# A nanobody against biofilm development protein YmgB/AriR

Target, YmgB/AriR from the Rhizobium/Agrobacterium group: MIRSVLSRQDIYLDSNDLGICQQALDAILVEMDIANNSEEAERAAAIIVQLYQQGIHDERQLFMLASADCGRIRRGTN

Starting nanobody, numbered sequentially along the chain: EVKLVESGGGLVQPGGSLRLSCAASGRTDDIDLIGWYRQTPGKQRDLVAGILSDGNTYYGDSVKGRFTISRDNTKNTVYLQMNSLKPEDTAVYYCAALDIDFASGEVTDYWGQGTQVTVSS

Modelled complex:
């Protein structure tokens, strides 16, 4: 998931940076009950990579930012 | 479009305090994070402090306990109170706003002009 986003966006992350992004994604998928390989998972991965490139390198911060927007959209009134 | 205008930077002695302001205007309803980055010459910008749209705050480890971010929703203004300043805090401080679009997976960023903070004895 993270690797496919990196390829599509021509972004390089070393193994440590990739690991931080992957850990944040895994936490989001579990917390938000998002299926692997879903469109939601792909979008979360893309957001995480972009946040990482913006200088947000902490797994917990990546989780909070990506899940807050995802949760905000999901919690939009029904 | 979002427009950001910083103010409040300057020269201060170690141990001193400064308060930065960032006035936001335009389409601010979609902003997921607004906060402060800083940059020293030859280094990447680092997120210093931010406020998420749900009100939660974030601080970098090097500024925790010394800096406080707050928001005045009636003025669309975000403040960074910087206390116990150290020479290591010397940098250009940028206000930034991030619009995270989960539906597309895109992050759009907006930046102010930057304000210099210098901590020197």
């Amino acid at each position: 998931m993270i690797r496919s986003v990196l390829s599509r966006q021509d972004i390089y992350l070393d193994s440590n940076d990739l690991g931080i992004c992957q850990q944040a994604l895994d936490a989001i998928l579990v917390e938000m009950d998002i299926a692997n390989n879903s469109e939601e998972a792909e979008r979360a991965a893309a957001i995480i990579v972009q946040l990482y490139q913006q200088g947000i390198h902490d797994e917990r911060q990546l989780f909070m930012l990506a899940s807050a927007d995802c949760g905000r959209i999901r919690r939009g009134t029904n | 479009e979002v427009k950001l205008v910083e103010s409040g930077g300057g020269l201060v002695q170690p141990g001193g305090s400064l308060r930065l302001s960032c006035a936001a205007s335009g389409r601010t309803d979609d902003i997921d994070l607004i906060g402060w980055y800083r940059q020293t010459p030859g280094k990447q910008r680092d997120l210093v402090a931010g406020i998420l749209s749900d009100g939660n705050t974030y601080y970098g480890d090097s500024v925790k306990g010394r800096f406080t971010i707050s928001r005045d929703n009636t003025k669309n203004t975000v403040y960074l109170q910087m206390n116990s300043l150290k020479p290591e805090d010397t940098a250009v401080y940028y206000c930034a706003a991030l619009d995270i679009d989960f539906a597309s997976g895109e992050v759009t960023d907006y930046w102010g002009q930057g304000t210099q903070v210098t901590v020197s004895s």

All structures and binding effects described here are computed rather than measured.

## 1. Y58Q/L98M/I100N

This variant replaces binder Tyr58 in CDR2 and Leu98 and Ile100 in CDR3. Their contacts are unknown, since the starting design has no reliable pose. The combination is a predicted loss for binding. It too lacks a reliable pose, leaving the cause open.

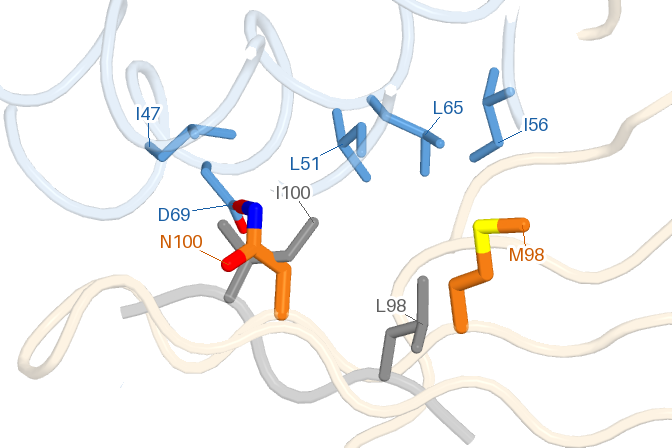
I100N and L98M, old side chains in gray and new in orange, with target Ile47, Leu51 and Leu65 in blue. These views use one predicted model apiece and draw its polar contacts as dashes; the text counts only contacts that most of the models share.

## 2. L52W/F102W/V107N

Binder Leu52 in CDR2 and Phe102 in CDR3 become tryptophans, while Val107 becomes asparagine; none has an established partner. Versus the running best, the variant is predicted to bind worse. Its placement is uncertain, and added bulk cannot be separated from added polarity.

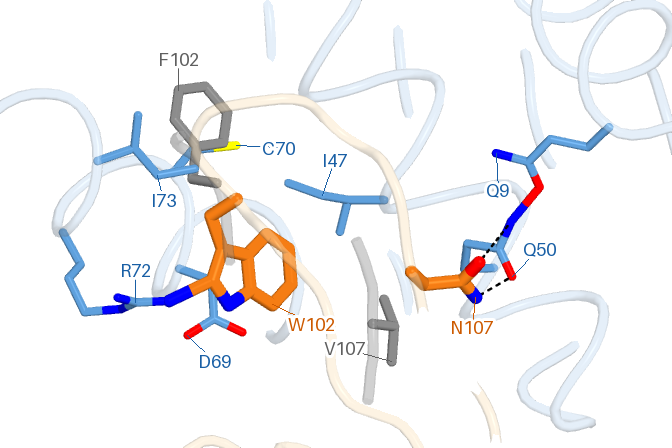
F102W and V107N with target Ile47, Gln50, Cys70 and Ile73.

## 3. D32S

Serine replaces binder Asp32, a CDR1 residue with undetermined contacts. If tested, D32S is expected to come out level with the running best. Removing this charge does not settle the pose.

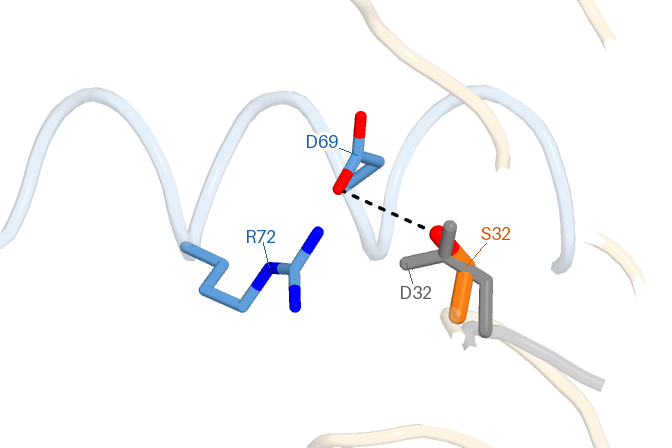
D32S with target Asp69 and Arg72.

## 4. Y58V/E106Q/V107H

Binder Tyr58 shrinks to valine, while in CDR3 Glu106 loses its charge and Val107 becomes histidine. Their original partners are unknown. In the predictions, the set appears to compromise binding, with no dependable structure to explain why.

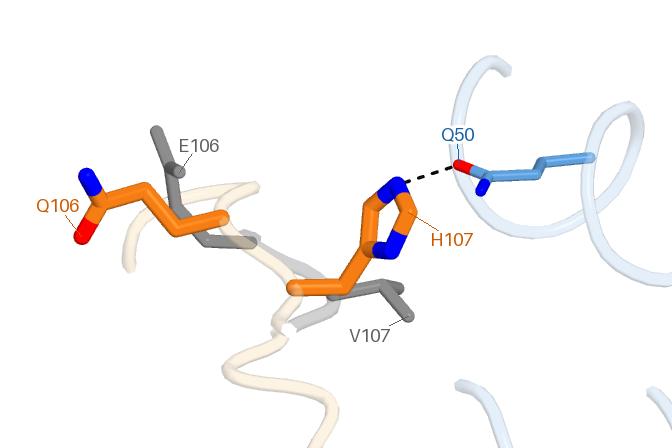
V107H and E106Q with target Gln50, the old binder laid onto the new pose.

## 5. D30P

Proline, which restricts the backbone, replaces binder Asp30 in CDR1, whose contacts are also undefined. The computed verdict is probably no real difference in affinity. The pose stays unresolved, and the starting design remains the running best.

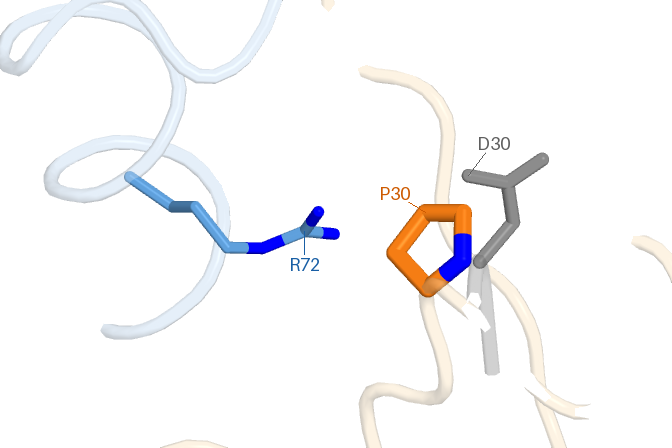
D30P with target Arg72.

## 6. D109T

Binder Asp109 in CDR3, with no assignable partner, becomes threonine. D109T is a predicted gain for binding and becomes the running best. The complex now has a credible pose, with Thr109 hydrogen-bonded to target Gln54. A neutral hydroxyl may suit this spot because it costs less to desolvate than a carboxylate.

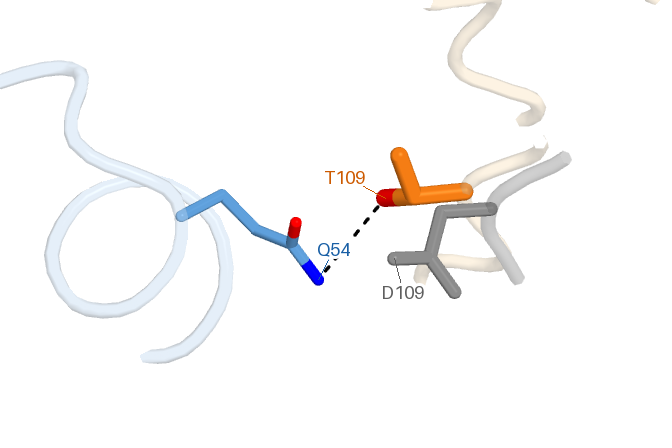
D109T with target Gln54.

## 7. F102Y

A hydroxyl is added to binder Phe102, which rests against target Ile47, Asp69, Cys70 and Ile73. Versus the running best, F102Y is predicted to bind about equally well and is set aside.

Tyr102 contacts target Ile47, Leu65, Ala66 and Ile73, hydrogen-bonding to the Leu65 backbone and, through its own backbone, to target Arg43. Binder Val107 loses contact with target Leu51, perhaps offsetting these bonds.

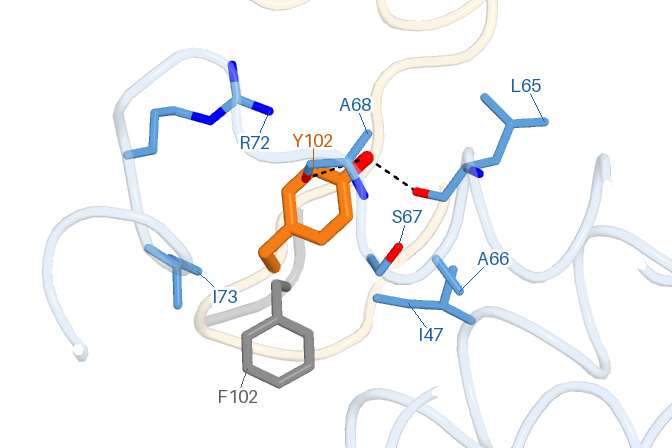
F102Y with target Ile47, Leu65, Ala66 and Ile73.

## 8. S104Y

Binder Ser104 in CDR3, which only grazes target Arg43, becomes tyrosine. S104Y is expected to finish level with the running best and is not kept. The ring makes equally marginal contact, suggesting that this position lies at the interface's edge.

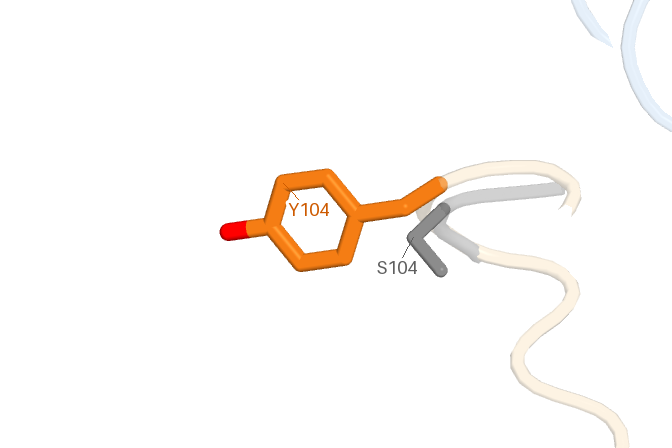
S104Y, with no target residue close enough to be drawn.

## 9. F102M

Flexible methionine replaces the binder's Phe102 ring against target Ile47, Asp69, Cys70 and Ile73. As modelled, F102M appears neutral, and the running best stands. Met102 retains those partners, adds target Arg43 and Ala44, and makes backbone hydrogen bonds to Arg43 and Asp69. A large hydrophobic side chain apparently serves here without being aromatic.

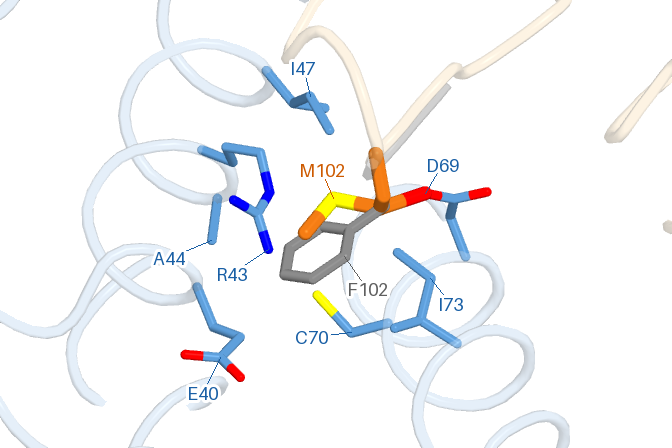
F102M with target Arg43, Ala44, Ile47 and Asp69.

## 10. G105F

Phenylalanine replaces binder Gly105 in CDR3, whose backbone hydrogen-bonds to target Gln50. The prediction is a probable loss in affinity, so glycine stays. The variant cannot be placed reliably; the ring may disturb the loop's fit, but no contacts establish this.

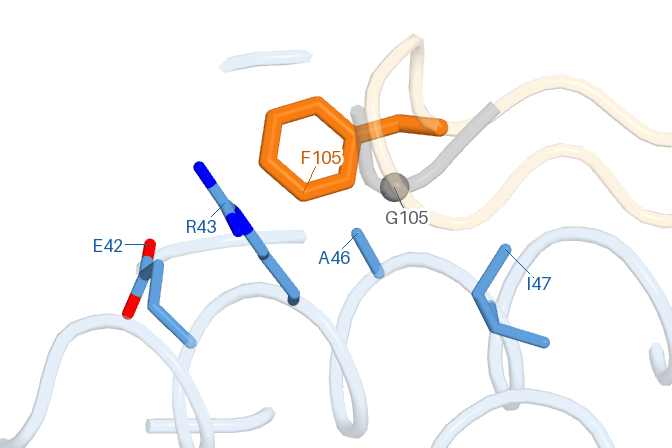
G105F with target Glu42, Arg43, Ala46 and Ile47.

## 11. F102D

Binder Phe102, lying against target Ile47, Asp69, Cys70 and Ile73, becomes aspartate. F102D is a predicted loss for binding and is dropped. No dependable pose remains. Since tyrosine and methionine are tolerated, the likely difficulty is a short, charged group on a largely hydrophobic patch beside the target's acidic Asp69.

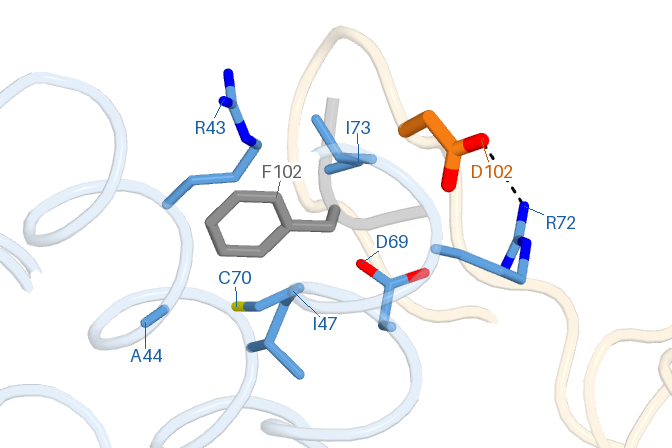
F102D with target Ile47, Asp69, Cys70 and Ile73.

## 12. D54S/Y58M/F102Y

In the binder's CDR2, Asp54, with no steady partner, becomes serine, and Tyr58, which touches target Gln61, becomes methionine. Binder Phe102, on the patch around target Ile47, again becomes tyrosine. Versus the running best, this variant is predicted to bind far better, and all three substitutions are carried forward.

Ser54 makes no lasting contact, while Met58 spans target Gln61, Met64 and Leu65. Tyr102 lies against target Ile47, Ala66 and Asp69 and repeats its hydrogen bonds to Arg43 and Leu65. The binder's framework also engages: Tyr37 meets target Gly55, Arg45 hydrogen-bonds to the target's Gln54 backbone, and Asp46 to target His57. Because F102Y alone is neutral, the gain probably involves one or both CDR2 changes, possibly in cooperation with it.

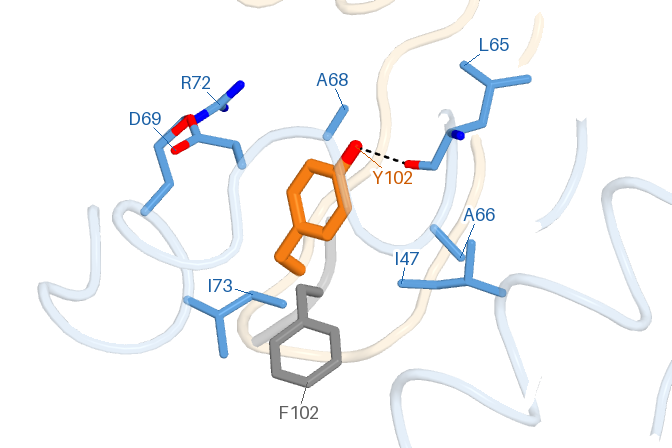
F102Y with target Ile47, Leu65, Ala66 and Asp69.

## 13. A103L

Leucine replaces binder Ala103 in CDR3, whose backbone hydrogen-bonds to target Arg43. If tested, A103L is expected to match the running best, and it is not adopted. The bond persists without new packing, so the side chain seems to contribute little.

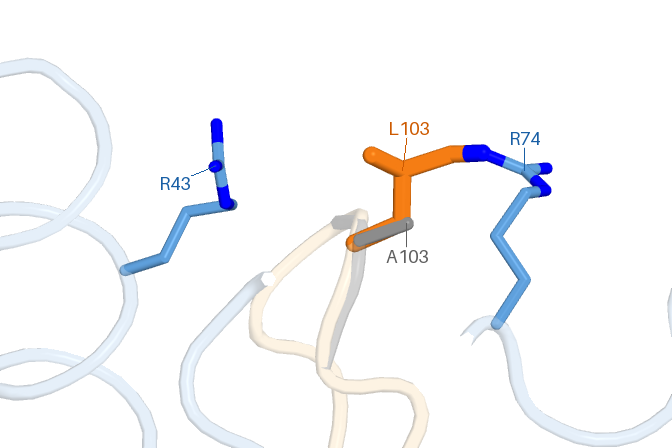
A103L with target Arg43 and Arg74.

## 14. L98H

Binder Leu98, in only glancing contact with target Leu51, Gln54, Ile56 and Leu65, becomes histidine. In the predictions, L98H appears to boost binding, and it joins the running best.

His98 settles against target Gln54, whose hydrogen bond to binder Thr109 gives way to one with binder Trp111. Binder Leu52 gains target Met64, and binder Ile100 shifts from target Leu65 to Leu51. A flat, polar ring plausibly complements the glutamine amide better than leucine does, though the surrounding adjustments may also contribute.

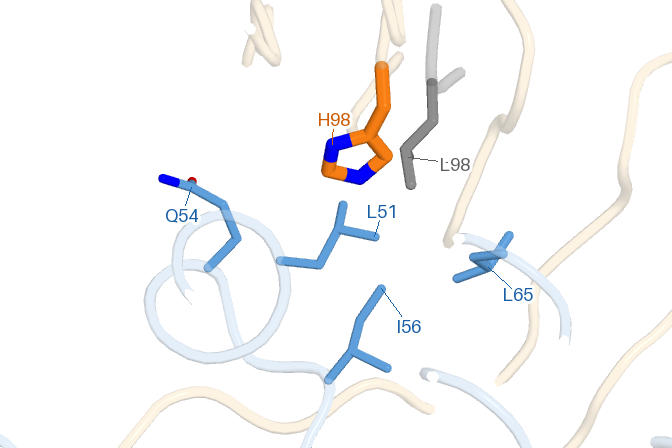
L98H with target Leu51, Gln54, Ile56 and Leu65.

## 15. M58Q

Binder Met58, now against target Gln61 and Leu65, becomes glutamine, similar in length but polar. The computed verdict is probably a large loss in affinity, so methionine stays. Gln58 holds only target Gln61, and binder Leu52 loses target Met64. Hydrophobic coverage of this target helix therefore seems important.

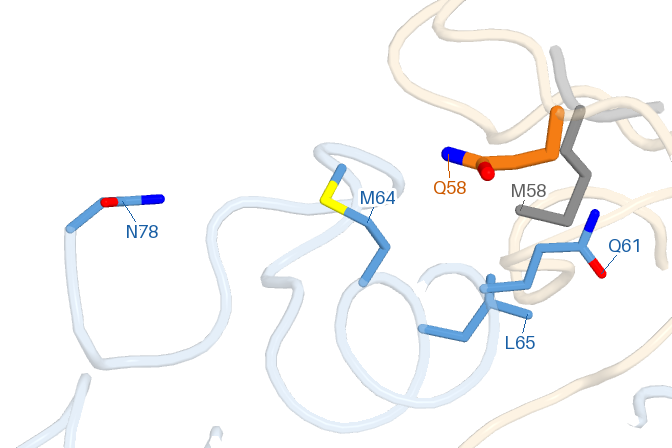
M58Q with target Gln61, Met64 and Leu65.

## 16. N56E

Glutamate replaces binder Asn56, a CDR2 residue without a consistent partner. N56E is predicted to be binding-neutral and is not retained. Glu56 reaches target Met64, but a charged side chain probably gains little from a nonpolar neighbor.

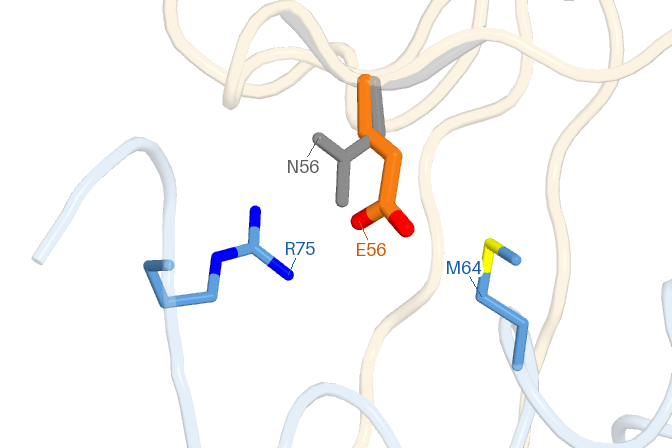
N56E with target Met64 and Arg75.

## 17. I100W

Binder Ile100, seated against target Ile47 and Leu51, becomes tryptophan. Versus the running best, I100W is predicted to bind far worse and is rejected. The pose becomes uncertain. Both residues are hydrophobic, so the indole's size and shape are the likely problem.

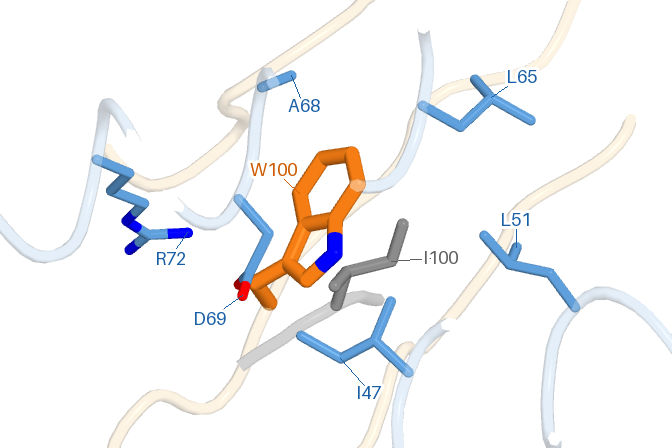
I100W with target Ile47, Leu51 and Leu65.

## 18. L33F/A103D/G105W

Binder Leu33 in CDR1, touching target Leu65, becomes phenylalanine. Binder Ala103 and Gly105, whose backbones bond to target Arg43 and Gln50 respectively, become aspartate and tryptophan. The variant is expected to come out behind the running best and is not kept.

Phe33 retains target Leu65, Asp103 forms a salt bridge with target Arg75 in place of the Arg43 bond, and Trp105 keeps its Gln50 bond while reaching target Glu39, Glu42 and Arg43. However, binder Ile100 loses target Leu51. Peripheral gains may come at the expense of central packing, though no single substitution can be blamed.

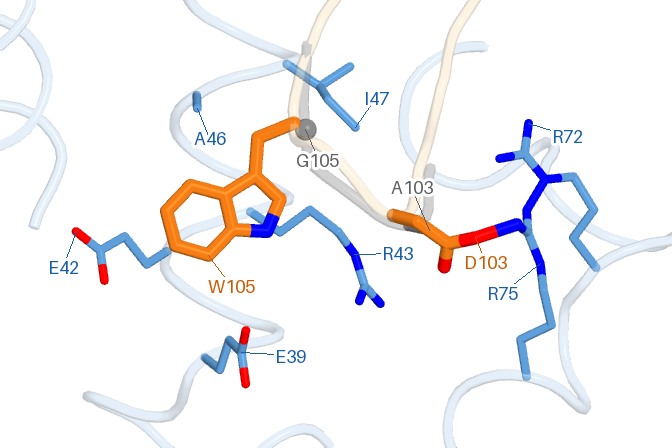
G105W and A103D with target Glu39, Glu42, Arg43 and Arg75.

## What the target asks of a binder

The best design carries D54S/Y58M/L98H/F102Y/D109T and is predicted to bind far better than the start, with a well-defined interface.

Final sequence: EVKLVESGGGLVQPGGSLRLSCAASGRTDDIDLIGWYRQTPGKQRDLVAGILSSGNTMYGDSVKGRFTISRDNTKNTVYLQMNSLKPEDTAVYYCAAHDIDYASGEVTTYWGQGTQVTVSS

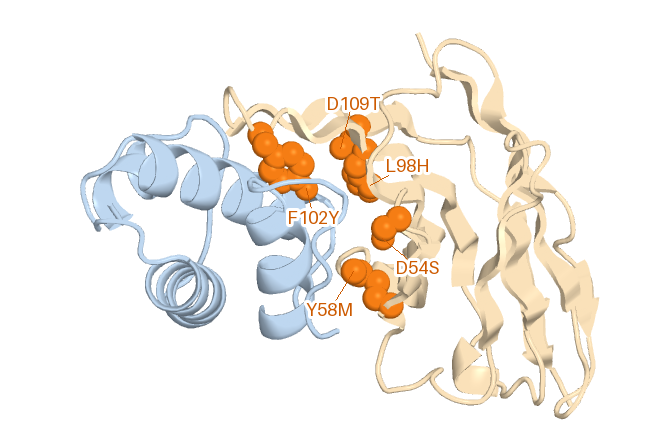
The final complex, target pale blue and binder pale orange, with side chains that differ from the start as orange spheres.

The predictions favor well-fitted hydrophobic side chains against the target's helices. Binder Ile100 and Val107 cover target Ile47 and Leu51, while binder Leu33, Leu52 and Met58 gather around target Leu65. Binder position 102 needs a large, mostly nonpolar group against target Ile47, with phenylalanine, tyrosine and methionine performing alike when compared singly.

Around target Gln54, they favor neutral side chains with polar character: binder His98, Thr109 and Trp111. Binder framework residues 37 and 44 to 47 hold the target from Gln54 through the adjoining loop to His57, and the CDR3 backbone bonds to target Arg43 and Gln50.

On the binder, the predictions disfavor aspartate at 102 or 109, glutamine at 58, tryptophan at 100 and probably aromatic bulk at 105. The larger side chains tried singly at 56, 103 and 104 bring no predicted benefit, so preserving the central fit appears to matter more than extending the rim.